# A nanobody against an MliC family protein

The target is an MliC family protein from Paracoccaceae, a member of a family known for inhibiting lysozyme. The binding site lies mostly on its β-strands, where an exposed tryptophan and a methionine sit among charged side chains.

Target sequence: MKRTISSAILLALSSSAALADTSLSVGLQLVDAQLTTSTYACGEIPSIEVRYVLSGAESLALVPVEDEQRIFVQVVAASGARYVSGQYEWWVKGEDGMLTDLIAEDRLMTCEAES

Starting nanobody (VHH): ELQLVESGGGLVQAGGSLTVSCAASGSTFSIIAMGWSRQAPGKERELVAEIRVSGRTNYADTVKGRFTISRDNAKNTLYLQMNSLKPEDTAMYYCAAKAFDPRGDDEYTYWGQGTQVTVSG

Co-folded model of the target and the binder:
């Protein structure tokens, strides 16, 4: 994997915060993968789309958090399917789901699938 | 902790209408459904109406078309509008809430103390 650095010079020379932009692309070949999209109603929050990538023993969920798409990775759960991305947890069971900020210990939204 | 308090019960004539209310206090962020159950003396508790976080509603066949559940999120209040009341609707009416609990059963676990509805005639 290679990194591209493009912009350390943006800051005044008395400042060390001029970071080069780094952009990485990763291509993955997922054997027998399935892509499924579910739309959830989350109370007063606009509906969200969650995309599930299922590949054998590995599962990912693409979940919008604060208008930013995040990659969640499935982790062990006693019931349902539990996904994490940094401090966030997306836990679904049946048609219900909950997004939690694990550091703030806040339940951000509770949702129900719209079929 | 979520607390539920019902009000609005009373005596009403058959064919009449009545609205019962349920005030919720405490956190509701994890609540996936709220509903109304009723229990007449000597009978099992029966869920008569439910409203889910999506706004989807479900009704028991015995009340469908006569009862309407609604929710005012700004007031944290659940309503049950009961029309065309029958003597068979006489019961203690309980407000209930169900939290998302992926580790447990899919059950209503928060309950109010109930409000009596009596339909005469």
């Amino acid at each position: 994997m290679k990194r591209t650095i493009s912009s350390a010079i943006l800051l005044a020379l008395s400042s060390s915060a001029a970071l080069a932009d780094t952009s990485l692309s990763v291509g993955l070949q997922l054997v027998d993968a399935q892509l499924t999209t579910s739309t959830y109603a989350c109370g007063e929050i606009p509906s969200i789309e969650v995309r599930y990538v299922l590949s054998g023993a590995e599962s990912l969920a693409l979940v919008p958090v604060e208008d930013e798409q995040r990659i969640f990775v499935q982790v062990v759960a006693a019931s349902g399917a539990r996904y994490v991305s940094g401090q966030y947890e997306w836990w679904v069971k049946g048609e219900d789901g909950m997004l939690t900020d694990l550091i703030a210990e806040d339940r951000l939204m509770t949702c129900e699938a719209e079929s | 902790e979520l607390q539920l308090v019902e009000s609005g019960g009373g005596l009403v004539q058959a064919g009449g209408s009545l609205t019962v209310s349920c005030a919720a206090s405490g956190s509701t962020f994890s609540i996936i459904a709220m509903g109304w159950s009723r229990q007449a003396p000597g009978k099992e508790r029966e869920l008569v109406a439910e409203i889910r976080v999506s706004g989807r509603t479900n009704y028991a066949d015995t009340v469908k078309g006569r009862f309407t559940i609604s929710r005012d999120n700004a007031k944290n209040t659940l309503y049950l509008q009961m029309n065309s009341l029958k003597p068979e609707d006489t019961a203690m009416y309980y407000c209930a809430a169900k939290a998302f609990d992926p580790r447990g059963d899919d059950e209503y676990t928060y309950w109010g103390q109930g409000t009596q509805v009596t339909v005469s005639g």

Residues are numbered sequentially along each chain, not by an antibody scheme. All structures and changes in binding described here are computed predictions, not laboratory measurements.

In the starting model, the binder's CDR1 loop lies near target R107 and T110, CDR2 faces the target's acidic E95, D96 and E112, and CDR3 covers the target surface around W91. Each mutant is compared with its parent, the best design up to that point.

## 1. S54→L

Binder S54, in CDR2, rests against target E112 and forms a hydrogen bond with it. With leucine in its place, the modelled interaction gets weaker, and serine stays.

The mutant has no reliable pose from which to read new contacts. A likely cause is that leucine puts a larger, nonpolar group beside a carboxylate that a hydroxyl suits well.

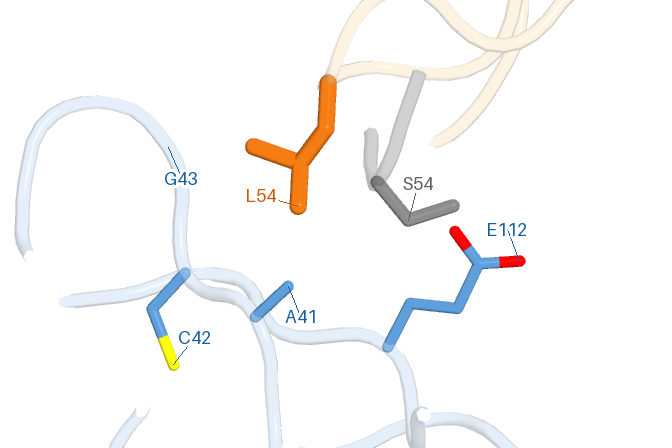
The S54→L swap, with the old side chain in gray, the new one in orange, and target A41, C42, G43 and E112 in blue. Dashes in these pictures mark polar contacts in a single prediction; the text counts only contacts that most of the models share.

## 2. F29→Q

In CDR1, binder F29 lies against target R107 and makes a backbone hydrogen bond to target T110. The swap to glutamine is expected to enhance affinity, and this mutant becomes the parent.

Q29 only grazes R107 in the new model, so the contacts do not explain the gain. Possibly a flexible, polar side chain suits this charged neighborhood better than a phenyl ring.

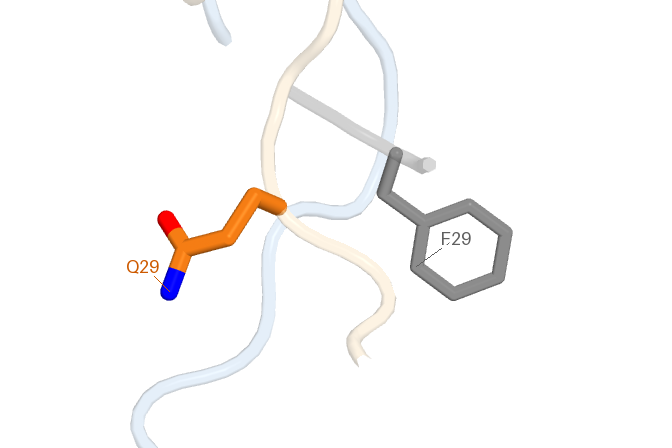
The F29→Q swap, with the earlier binder superimposed on the new pose and no target residue near enough to draw.

## 3. R52→Y

Binder R52, in CDR2, forms salt bridges with target D96 and E112 and also leans on the latter. Computed binding goes down sharply with tyrosine, so the parent keeps its arginine.

The prediction cannot place this mutant with confidence. Tyrosine can donate a hydrogen bond but carries no positive charge, which is probably what these neighboring carboxylates need.

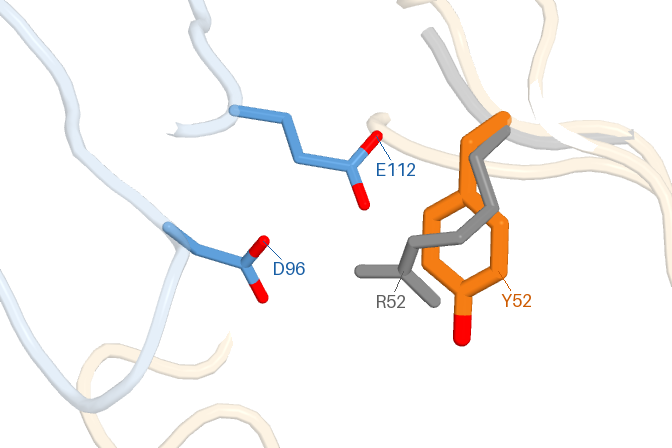
The R52→Y mutant overlaid on the parent's pose, with target D96 and E112.

## 4. F100→L

Binder F100, in CDR3, nestles against target W91, V92, D96, G97 and M98. The leucine mutant comes out behind in the prediction and is set aside.

Its position on the target is uncertain. Since leucine is also hydrophobic, the loss suggests that the breadth and flatness of the ring matter on this patch.

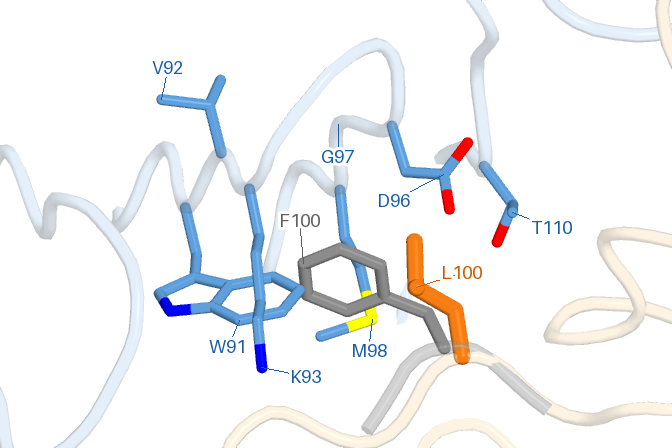
The F100→L swap among target residues including W91, V92, D96, G97 and M98.

## 5. S30→L

This swap puts leucine at binder S30, a CDR1 residue in contact with target R107. The mutant is expected to be a much weaker binder and is not carried forward.

No dependable model of the complex emerges. A branched hydrocarbon may be hard to accommodate where the loop runs close to the target's strand.

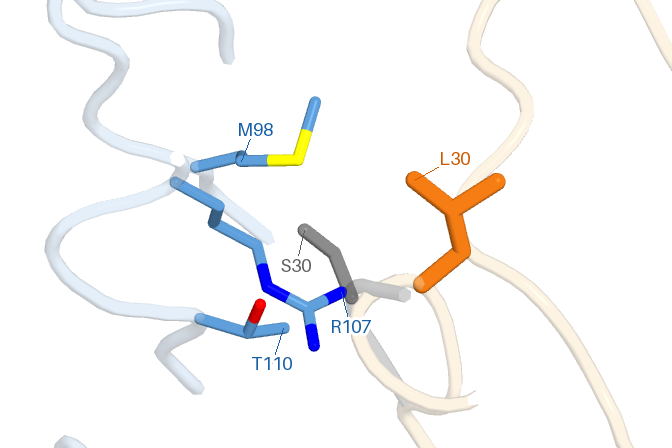
The S30→L swap beside target M98, R107 and T110.

## 6. S30→I

Isoleucine now replaces the same binder serine next to target R107. The modelled interaction gets far weaker, leaving the parent unchanged.

Again the pose is unresolved. Isoleucine branches nearer the backbone than leucine, yet both fare badly, suggesting that aliphatic bulk fits poorly here wherever the branch falls.

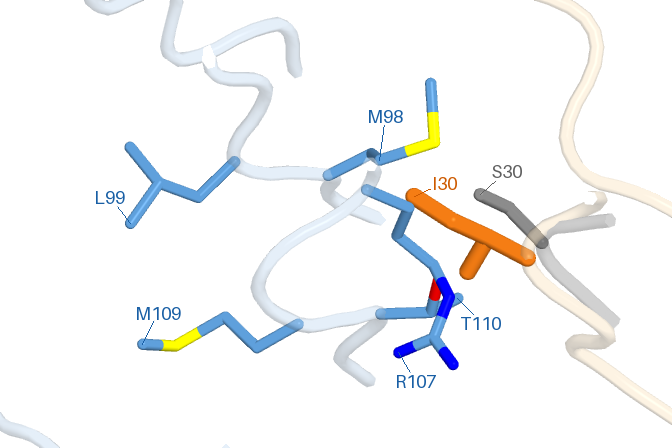
The S30→I mutant placed on the parent's pose, near target M98, R107, M109 and T110.

## 7. F100→N

Asparagine takes the place of binder F100, whose ring covers the target patch around W91 and M98. This swap is expected to reduce affinity greatly, and it is dropped.

The new contacts cannot be assigned reliably. Asparagine is both smaller and polar, so it plausibly gives up the nonpolar contact that leucine could partly preserve.

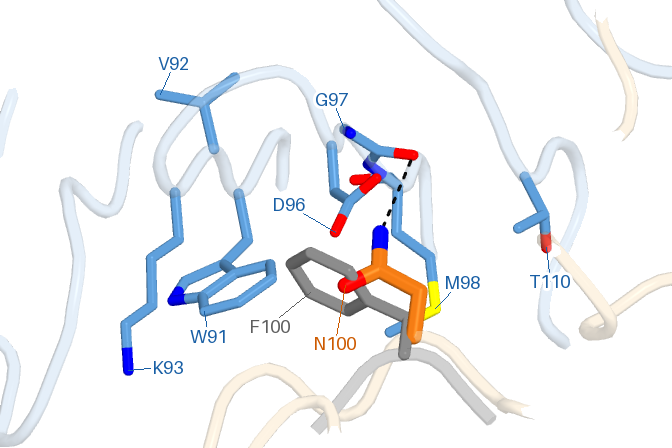
The F100→N swap, with target residues including W91, K93, D96 and M98.

## 8. F100→K

Binder F100 touches the acidic target D96 as well as W91 and M98, and here it becomes lysine. Computed binding falls steeply, and phenylalanine is retained.

The model finds no convincing pose. Any attraction to D96 apparently cannot repay the loss of the ring and the cost of partly burying a charge.

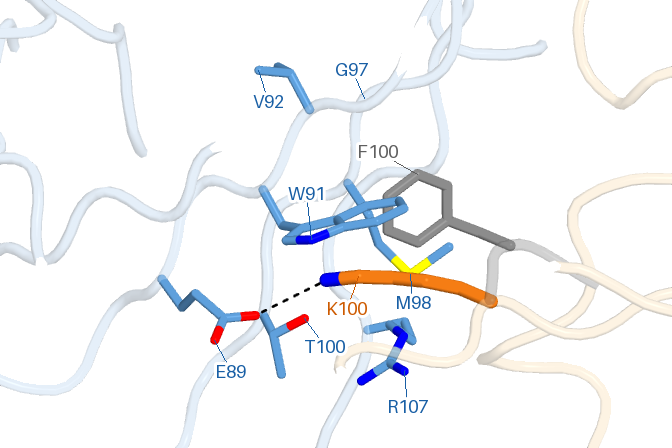
The F100→K swap, with target residues including E89, W91, M98 and R107.

## 9. P102→I

Binder P102, in CDR3, sits against target W91 and K93 and makes backbone hydrogen bonds to target S79 and K93. With isoleucine there, the mutant comes out far behind in the prediction, so proline stays.

No trustworthy arrangement of the complex results. Proline restricts backbone rotation and may hold the loop in the shape those hydrogen bonds require.

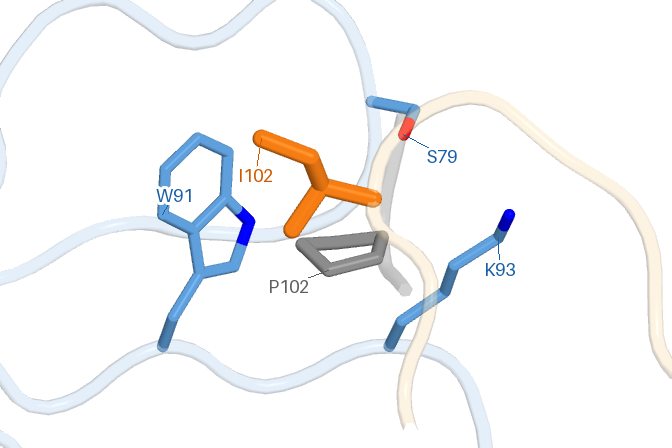
The P102→I swap beside target S79, W91 and K93.

## 10. I31→L

Binder I31, in CDR1, makes only glancing contact with target T110. Swapping it for leucine leaves computed binding essentially unchanged, and the parent keeps isoleucine.

L31 brushes T110 just as lightly. Exchanging similar side chains at the margin of the interface probably alters little that the target meets.

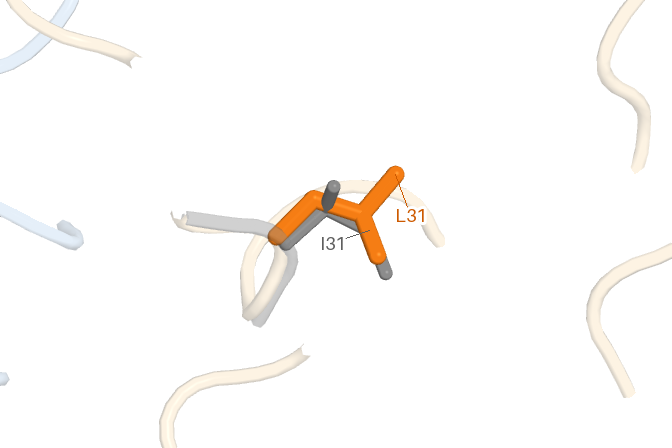
The I31→L swap, with no target residue within drawing distance.

## 11. P102→E

Glutamate replaces binder P102, the residue that meets target S79, W91 and K93. The modelled interaction gets weaker, and the swap is not kept.

E102 still touches W91 but loses the contact with K93 and the backbone hydrogen bonds. Binder D101 picks up a backbone hydrogen bond to K93, while binder R56 loses its salt bridge to target E95 and binder R103 no longer rests on W91. These scattered changes suggest that proline helps position more of the interface than its immediate surroundings.

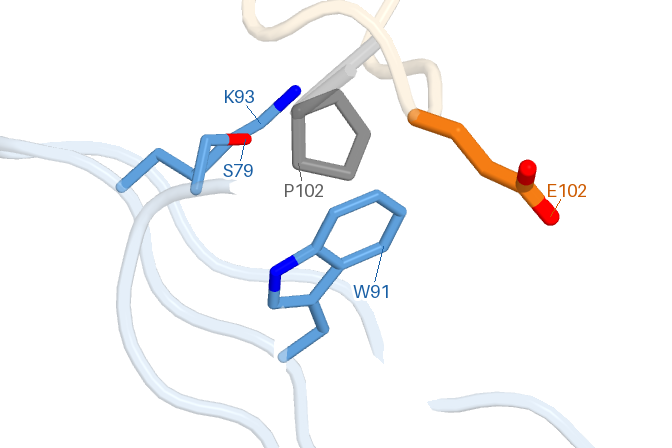
The P102→E swap with target S79, W91 and K93.

## 12. S54→N

Binder S54, hydrogen-bonded to target E112, is swapped for asparagine. The result is expected to be a far weaker binder, and the parent stands.

The pose is too uncertain to show why asparagine fares worse than leucine. Since a polar and a nonpolar replacement both lose, serine's small size probably matters along with its hydroxyl.

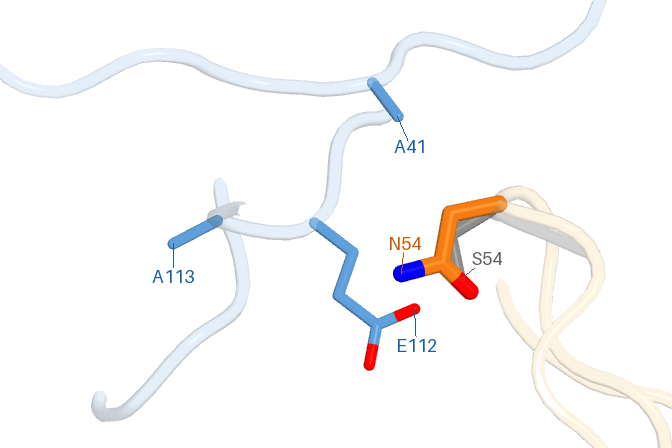
The S54→N mutant superimposed on the parent's pose, with target A41, E112 and A113.

## 13. R103→M

Binder R103, in CDR3, lies against target W91 without forming a salt bridge. Computed binding goes up with methionine, and M103 joins Q29 in the parent.

M103 keeps the W91 contact and also reaches target A78. Both are largely nonpolar, so a flexible, uncharged chain likely suits them better than one ending in a guanidinium group.

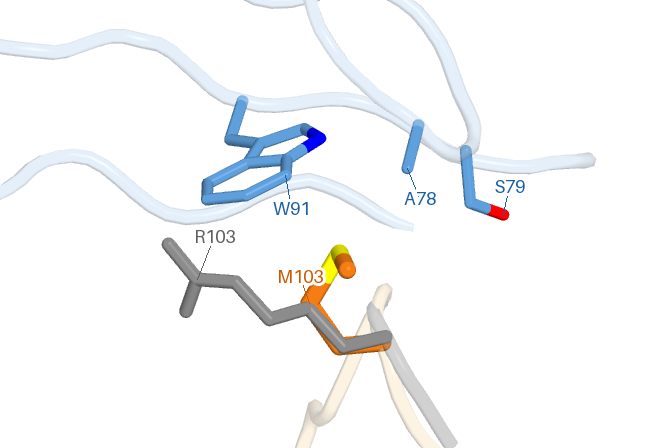
The R103→M swap near target A78, S79 and W91.

## 14. P102→I

The isoleucine swap recurs, now beside binder M103, in a parent whose P102 still engages target S79, W91 and K93. It is expected to reduce affinity severely, and proline remains.

As before, the complex cannot be modelled confidently. The preference for proline appears to hold with either arginine or methionine next door.

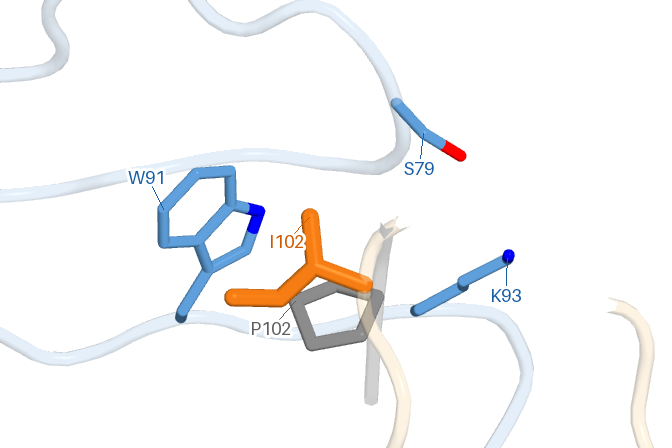
The P102→I swap, shown with target S79, W91 and K93.

## 15. S30→G

Glycine removes the side chain of binder S30, which contacts target R107. This mutant comes out ahead in the prediction and becomes the parent.

G30 gives up the R107 contact and makes a backbone hydrogen bond to target T110. Binder Q29, which has such a bond to T110 in the preceding parent's model, loses it. Glycine's small size and backbone freedom may let the loop settle more comfortably along the strand.

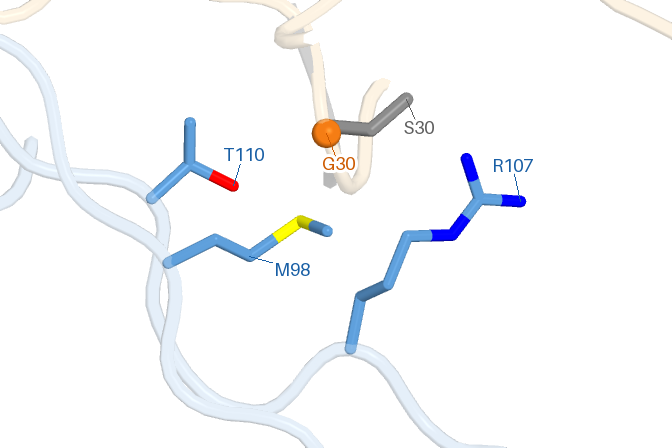
The S30→G swap next to target M98, R107 and T110.

## 16. G30→W

Binder G30, with its backbone hydrogen bond to target T110, becomes tryptophan. Computed binding goes down, so glycine is kept.

W30 preserves that bond and lies against target R107. Binder Q29 regains its backbone bond to T110, and binder F100 adds contact with target K93. These gains do not account for the decline, which may reflect the loss of a backbone shape that glycine adopts easily. Tryptophan retains a pose where leucine and isoleucine, in an earlier parent, do not, so size alone is unlikely to explain this position.

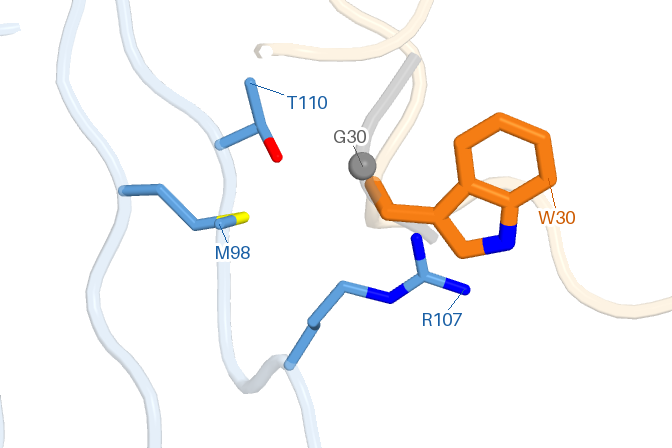
The G30→W swap with target M98, R107 and T110.

## What the target asks of a binder

The best design in the series carries F29→Q, S30→G and R103→M. It is expected to be a much stronger binder than the start, although its interface is predicted with only moderate confidence.

Final sequence: ELQLVESGGGLVQAGGSLTVSCAASGSTQGIIAMGWSRQAPGKERELVAEIRVSGRTNYADTVKGRFTISRDNAKNTLYLQMNSLKPEDTAMYYCAAKAFDPMGDDEYTYWGQGTQVTVSG

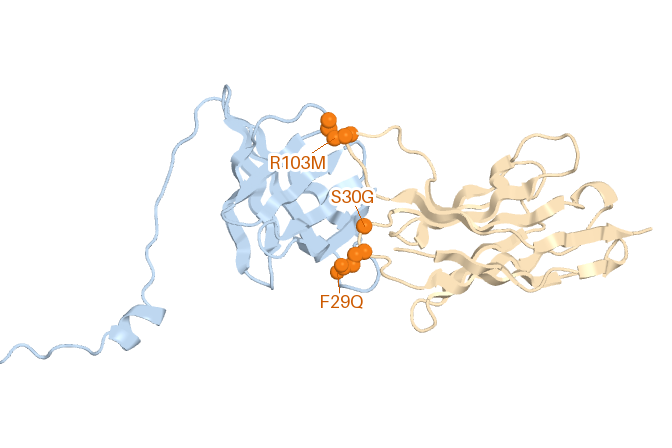
The whole final complex, with the target in pale blue, the binder in pale orange, and side chains that differ from the start as orange spheres.

Around target W91, the predictions favor a largely nonpolar stretch of CDR3: an aromatic ring at binder position 100, proline at 102, and methionine at 103 reaching toward target A78. Binder D106 lies near the like-charged target D96, a possible repulsion that no mutant tests.

At the target's acidic patch, they favor positive charge and a small hydrogen-bond donor in CDR2. Binder R52 pairs with target D96 and E112, and binder S54 bonds to E112. Binder R56 bridges target E95 and E112, though its contribution is untested.

Along target R107 and T110, they favor a polar glutamine at binder position 29 and glycine at 30. In the final model, Q29 rests on R107 and hydrogen-bonds to its backbone, while G30 bonds to T110. Binder position 31 accepts either isoleucine or leucine.

The swaps to avoid, according to the predictions, are those that remove the binder's ring at 100, its proline at 102 or its charge at 52, and those that add bulk at 30 or 54.